# Side-chain edits in a nanobody directed at a VapC45 PIN-like protein

The starting design was a nanobody (VHH) of 117 residues that could not be placed with confidence on its target, a VapC45 PIN-like domain-containing protein. All structures and binding outcomes described here came from computation, not experiment.

Target sequence: MNVLFDNCISTVIAPTLHGFINNYGDAAFHIKDVPGLPNGRHSADIEWIDHLRKAPEKWIFVSGDGRVLKNPGERAALRSAGLHGFILAPAYQRTPLNQVAATLVWRLPEMLKITQLLAAPSMHEIPIGKLTKLRQLPV

Starting nanobody sequence: EVQLVESGGGLVQPGGSLTLSCAASGFTFSDYFMAWYRQAPGKKRELVAYIYLDGSALYMKSVKGRFTISRDNAKNSVYLQMNSLRAEDTAVYYCAAELPGSLNEYWGQGTLVTVSS

Modelled complex:
Amino acid sequence: MNVLFDNCISTVIAPTLHGFINNYGDAAFHIKDVPGLPNGRHSADIEWIDHLRKAPEKWIFVSGDGRVLKNPGERAALRSAGLHGFILAPAYQRTPLNQVAATLVWRLPEMLKITQLLAAPSMHEIPIGKLTKLRQLPV
Amino acid sequence: EVQLVESGGGLVQPGGSLTLSCAASGFTFSDYFMAWYRQAPGKKRELVAYIYLDGSALYMKSVKGRFTISRDNAKNSVYLQMNSLRAEDTAVYYCAAELPGSLNEYWGQGTLVTVSS
Repeated sequence: MNVLFDNCISTVIAPTLHGFINNYGDAAFHIKDVPGLPNGRHSADIEWIDHLRKAPEKWIFVSGDGRVLKNPGERAALRSAGLHGFILAPAYQRTPLNQVAATLVWRLPEMLKITQLLAAPSMHEIPIGKLTKLRQLPV
Repeated sequence: EVQLVESGGGLVQPGGSLTLSCAASGFTFSDYFMAWYRQAPGKKRELVAYIYLDGSALYMKSVKGRFTISRDNAKNSVYLQMNSLRAEDTAVYYCAAELPGSLNEYWGQGTLVTVSS
């Protein structure tokens, strides 16, 4: 399974999580590094959503601000692509980078289990706390 | 030594009910998320239900509303109440324990559930 981190997330996060999960056959990419994505970090949300839809590999995404859920056209594209997505809670914007990285490493096994349990599409908010259930969002 | 021992499997008619139990030892049970998986013959193992430390739970779509996962920290046990059973629920059911933040799980030996007329 591959994980896309959107442009609102520090470029350090994906390599950190990649190091954690790659031994299990999973991979993490910042949007600037997603294979075959022509516009990289400059991609519109519709563009990277469609790219993930067409990919032979299974993809999930993590968004730093959830803007993709606020635009009706992009939201419809997520539903049509059948993606699982995770939105960082607002508190992450005020959180030191090392703590963000640690929290996402901690949460990643749970995020992967949610992807296994729930039918696509699904959206969840990742709170800054480590032990609480992820909050399901409408998609 | 970590042990997870499932019990309660058996043969049941469609529409029937079963309760699975999993007794845990060799670790601090209250620190672990618990799960039930199942594997039908010739199929990949799938996650059925997942329970957090506080007892809140997640379910796969096809069992939501029919199955209930619960835990009893005083008895070091996790349960799966299965109601309105269907032929598609036939599988070996496995208990698993996950320390929060870990990719590794401890596993039980499995208990067979057969739903047949």

Residues are numbered sequentially along each chain, not by an antibody scheme. Each candidate carried a single edit to the binder and was compared with the best design so far, from which it was made.

## Positions 58 and 103 and the neighbouring CDR3 residues

With glycine in place of Leu58, in CDR2, the binder was predicted to hold the target more loosely than the starting design did. Neither version had a reliable binding orientation, so no contact could explain the difference. Leucine stayed.

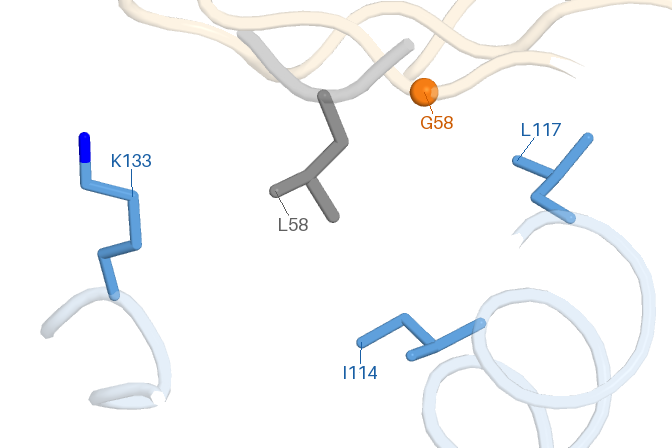
Glycine (orange) in place of Leu58 (gray), with target residues Ile114, Leu117 and Lys133 in blue. Dashes in these pictures mark polar contacts in a single prediction; the description keeps to bonds found in a majority of the models.

As a result of phenylalanine in place of Leu103, in CDR3, predicted affinity increased. The previously unplaced binder now adopted a defined orientation, with the new ring against the target's Phe20, Tyr24, Pro109 and Leu112. These helical residues form an aromatic and aliphatic patch, which plausibly suited a broad, nonpolar ring. The edit was carried forward.

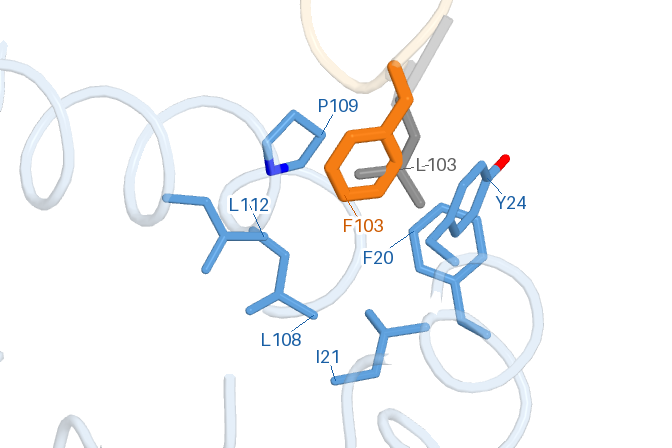
Phenylalanine in place of Leu103, with target Phe20, Tyr24, Pro109 and Leu112.

Putting phenylalanine in place of Gly101 produced a far weaker predicted binder. Glycine had only grazed the target's Trp106 and Pro109, and with the ring added, the complex could no longer be modelled reliably. The loop may have had no room for a side chain here, and glycine was retained.

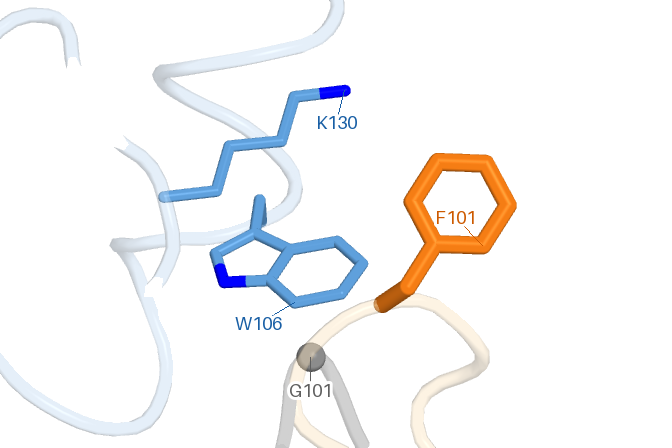
Phenylalanine in place of Gly101, with target Trp106 and Lys130.

For lysine in place of Ser102, the predicted outcome was a loss of affinity. Both residues merely brushed the target's Pro109, but the target's Lys113 lost its hydrogen bond to binder Tyr37 and its salt bridge to binder Glu105. A new hydrogen bond from binder Asn104 to that lysine apparently did not compensate, and serine stayed.

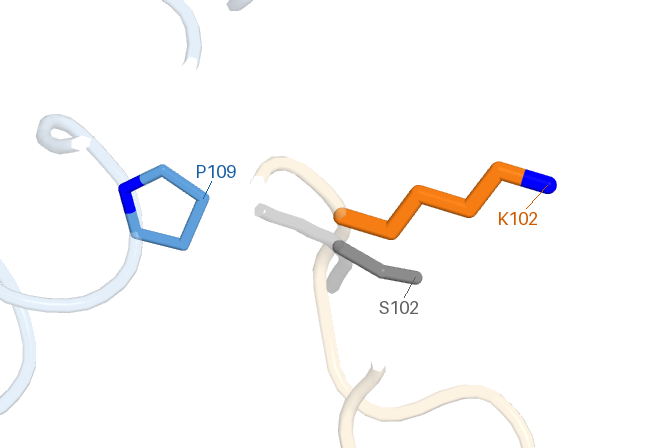
Lysine in place of Ser102, with target Pro109.

With tryptophan in place of Leu58, binding was expected to increase relative to the best design so far. Leucine had rested on the target's Ile114, Leu117 and Lys133. Tryptophan kept these partners and also reached the target's Leu118 and His124, suggesting that the larger indole covered more of a mostly nonpolar surface. This edit joined Phe103 in the best design so far.

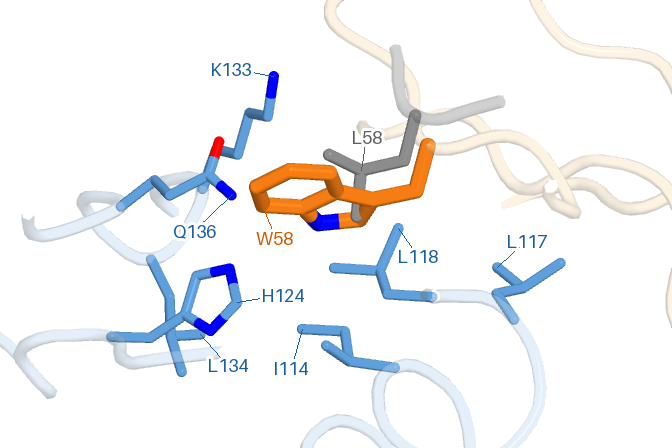
Tryptophan in place of Leu58, with target Ile114, Leu117, Leu118, His124 and Lys133.

When reintroduced into this binder, leucine in place of Phe103 impaired predicted binding. It still met the target's Phe20, Tyr24 and Pro109, but lacked the ring's contacts with Ile21 and Leu112. The smaller side chain seemed to fill the patch less completely, and phenylalanine was kept.

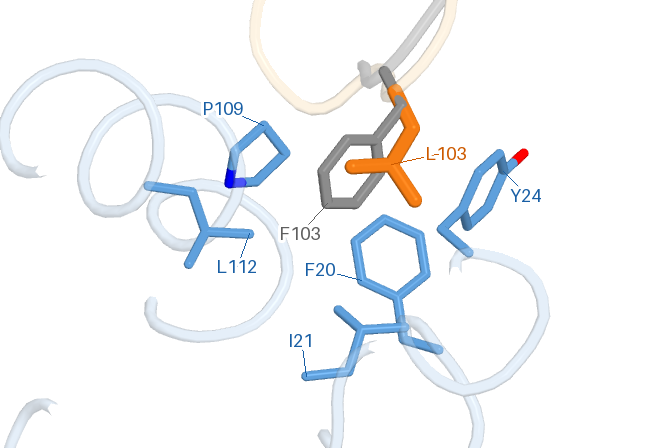
Leucine in place of Phe103, with target Phe20, Ile21, Tyr24, Pro109 and Leu112.

## The loops facing target Trp106, Pro109 and Glu110

With leucine in place of Pro100, the modelled binder held on far more loosely than the best design so far. Proline had lain against both Trp106 and Leu131 of the target, whereas leucine met only Trp106. Nonpolar character alone thus appeared insufficient without a shape that fitted both partners. Proline remained.

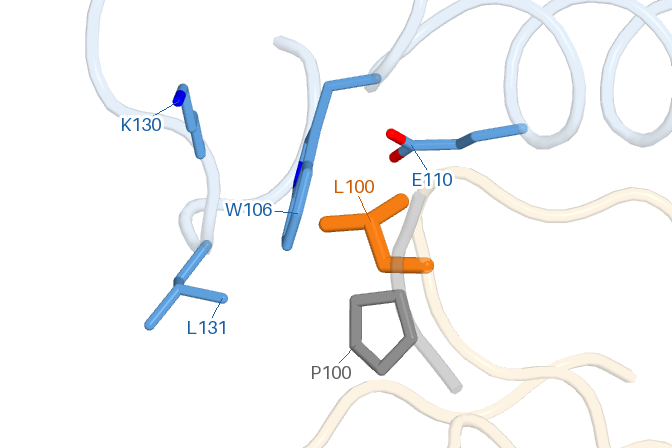
Leucine in place of Pro100, with target Trp106, Glu110, Lys130 and Leu131.

With arginine in place of Tyr52, in CDR2, computed affinity held about steady. Tyrosine had hydrogen-bonded to the target's Glu110 and packed against Glu110, Thr132 and Lys133. Arginine formed a salt bridge with Glu110, hydrogen-bonded to the target backbone at Leu131 and Thr132, and stayed against Lys133.

Binder Tyr50 also gained a hydrogen bond to target Glu110 and packing against target Glu110 and Leu117. However, the arginine lay near the positive charge of target Arg107, and binder Glu98 no longer packed against target Lys113. These gains and costs may have cancelled, and tyrosine was retained.

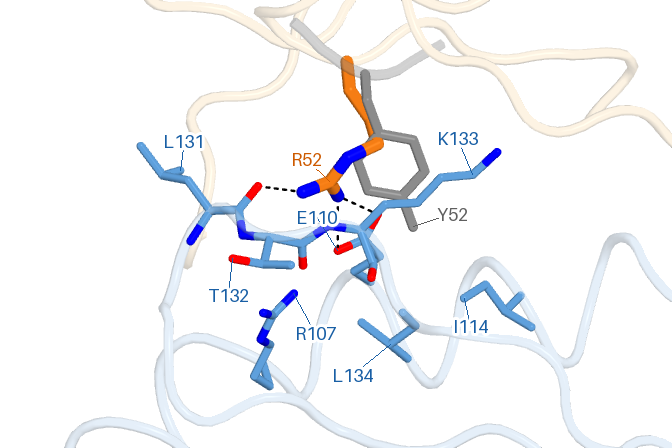
Arginine in place of Tyr52, with target Arg107, Glu110, Leu131, Thr132 and Lys133.

Swapping in isoleucine in place of Gly101 left a much weaker predicted binder. Glycine's light contact with target Trp106 and Pro109 gave way to a complex with no dependable orientation. A branched aliphatic group seemed no easier to accommodate than a ring, and the edit was dropped.

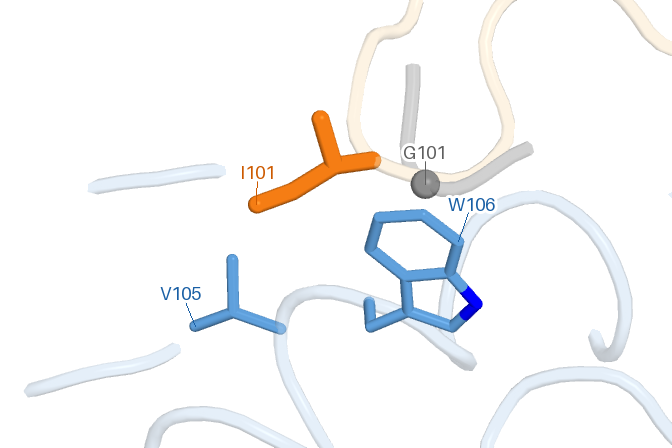
Isoleucine in place of Gly101, with target Val105 and Trp106.

The prediction for methionine in place of Ser102 was a loss of affinity. Either side chain made only marginal contact with target Pro109, so the contacts did not explain the result. Serine stayed, having now outperformed both a charged and an uncharged longer residue.

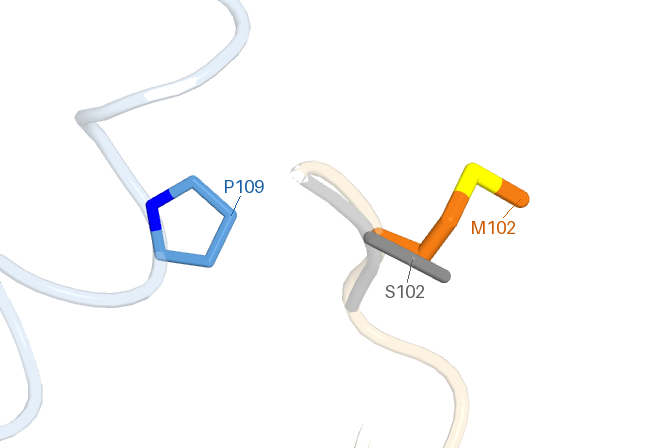
Methionine in place of Ser102, with target Pro109.

## Aromatic positions across the binding loops

With isoleucine in place of Tyr59, in CDR2, binding was expected to stay about level with the best design so far. Both residues skimmed the target's Leu117 and Leu118, consistent with a peripheral position. A backbone hydrogen bond appeared between binder Lys61 and target Leu117 without evident benefit, and the edit was not adopted.

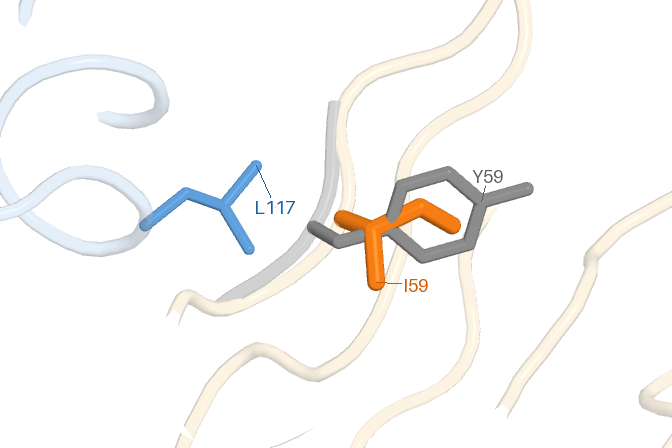
Isoleucine in place of Tyr59, with target Leu117.

Introducing tyrosine in place of Phe103 had essentially no effect on predicted binding. Both rings lay against the target's Phe20, Ile21, Tyr24, Pro109 and Leu112. The shared aromatic ring probably mattered most, with the hydroxyl simply tolerated. Phenylalanine remained.

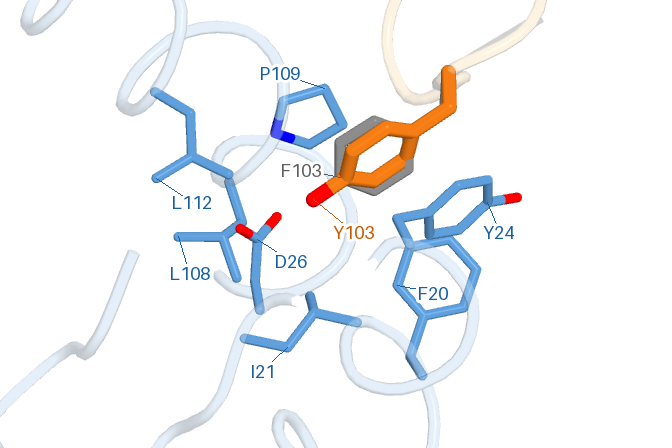
Tyrosine in place of Phe103, with target Phe20, Ile21, Tyr24, Pro109 and Leu112.

After valine was put in place of Tyr50, in CDR2, the binder was predicted to grip the target far more loosely. Tyrosine had leaned on the target's Lys113, whereas the valine candidate could not be positioned with confidence. An aromatic ring can support the long aliphatic stem of a lysine, and valine may have been too short to do so. Tyrosine was kept.

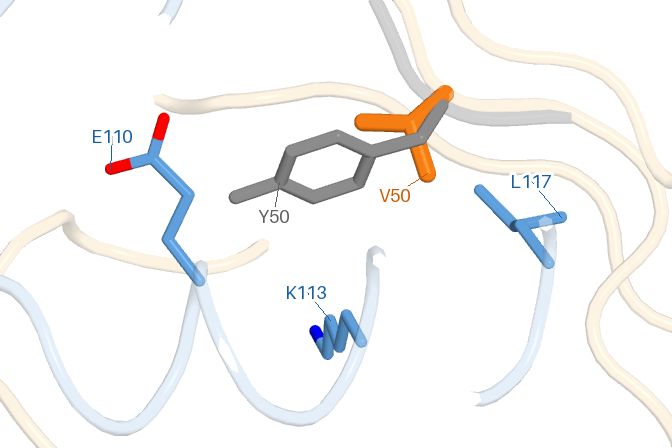
Valine in place of Tyr50, laid onto the earlier design's pose, with target Glu110, Lys113 and Leu117.

As a result of tyrosine in place of Phe33, in CDR1, computed affinity rose. Phenylalanine had lightly touched target Leu131, and tyrosine brushed Lys130 as well. Elsewhere, binder Phe103 gained packing against target Leu108, while binder Tyr52 lost its packing against target Thr132. A small resettling of the interface may have helped, although these contacts gave no clear explanation. The edit was carried forward with Trp58 and Phe103.

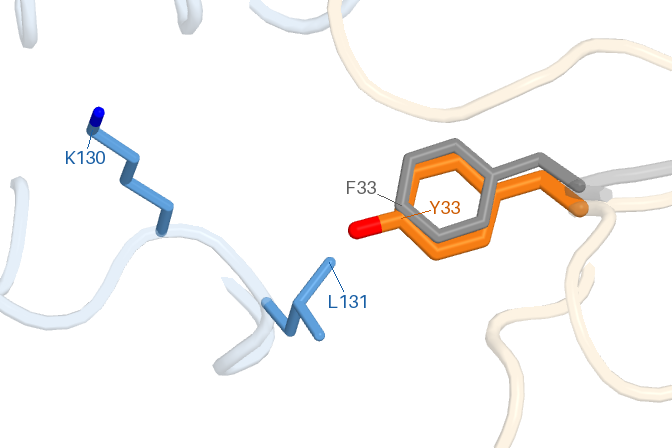
Tyrosine in place of Phe33, with target Lys130 and Leu131.

## The CDR3 segment beside target Trp106

Given methionine in place of Gly101, the nanobody ended up a far weaker predicted binder. Glycine had sat just within reach of target Trp106 and Pro109, but methionine left the binder without a trustworthy placement. Even a flexible side chain was disfavoured, suggesting either tight space or a backbone conformation that needed glycine. The edit was discarded.

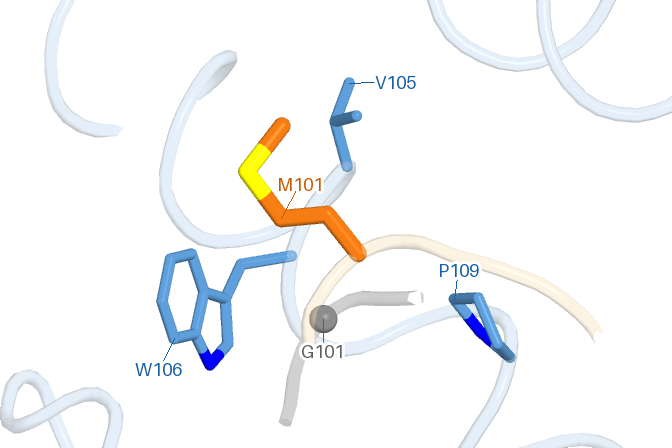
Methionine in place of Gly101, with target Val105, Trp106 and Pro109.

For isoleucine in place of Pro100, the predicted outcome was little or no change in affinity. Like proline, and unlike leucine earlier, isoleucine contacted both Trp106 and Leu131 of the target, which may explain why it was tolerated. Binder Tyr37 gained a hydrogen bond to target Lys113, while binder Leu53 and Phe103 lost their packing against target Leu131 and Leu108, respectively. Proline was retained.

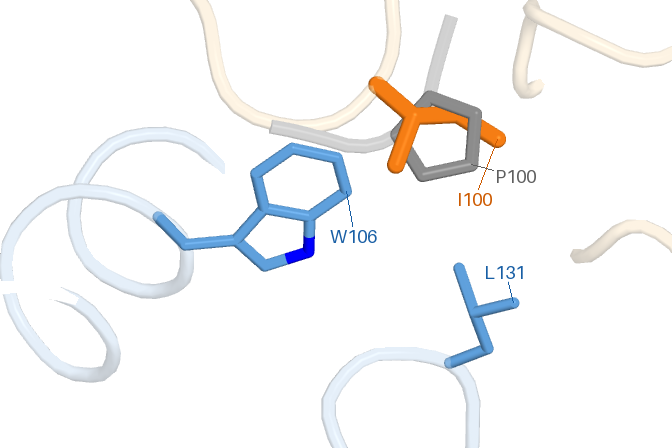
Isoleucine in place of Pro100, with target Trp106 and Leu131.

## The interface as a whole

The best design overall carried tyrosine in place of Phe33, tryptophan in place of Leu58 and phenylalanine in place of Leu103. It was predicted to bind far better than the starting design, although confidence in its modelled interface was only moderate.

Final nanobody sequence: EVQLVESGGGLVQPGGSLTLSCAASGFTFSDYYMAWYRQAPGKKRELVAYIYLDGSAWYMKSVKGRFTISRDNAKNSVYLQMNSLRAEDTAVYYCAAELPGSFNEYWGQGTLVTVSS

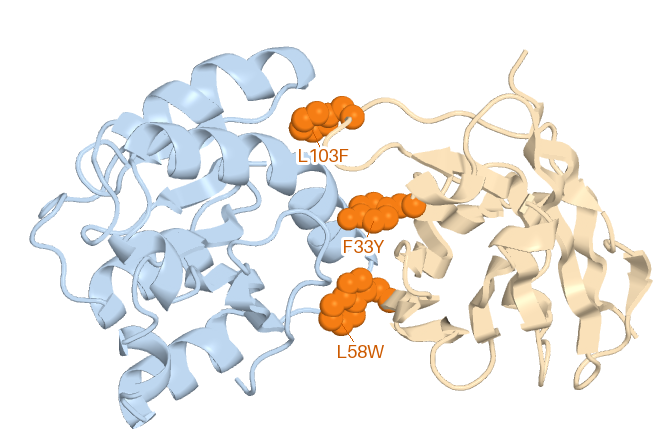
The final complex, with the target in pale blue, the binder in pale orange and the side chains that differ from the start as orange spheres.

The predictions favoured large aromatic side chains on two mostly nonpolar target patches. At binder position 103, phenylalanine or tyrosine suited the surface around target Phe20, Ile21, Tyr24 and Pro109. At binder position 58, tryptophan covered target Ile114, Leu117, Leu118, His124 and Lys133, extending to Leu134 and Gln136 in the final model.

The favoured design also gave the target's charged residues suitable partners. Target Lys113 formed salt bridges with binder Glu98 and Glu105 and lay against binder Leu47 and Tyr50. Target Glu110 took a hydrogen bond from binder Tyr52, where arginine served about equally well. Binder position 100 did best with proline or isoleucine spanning target Trp106 and Leu131, and position 33 did better with tyrosine than with phenylalanine.

The predictions argued against smaller side chains at binder positions 50, 58 and 103, leucine at 100, long side chains at 102, and every replacement tried for Gly101. Although Gly101 and Ser102 scarcely met the target, the models favoured keeping both small.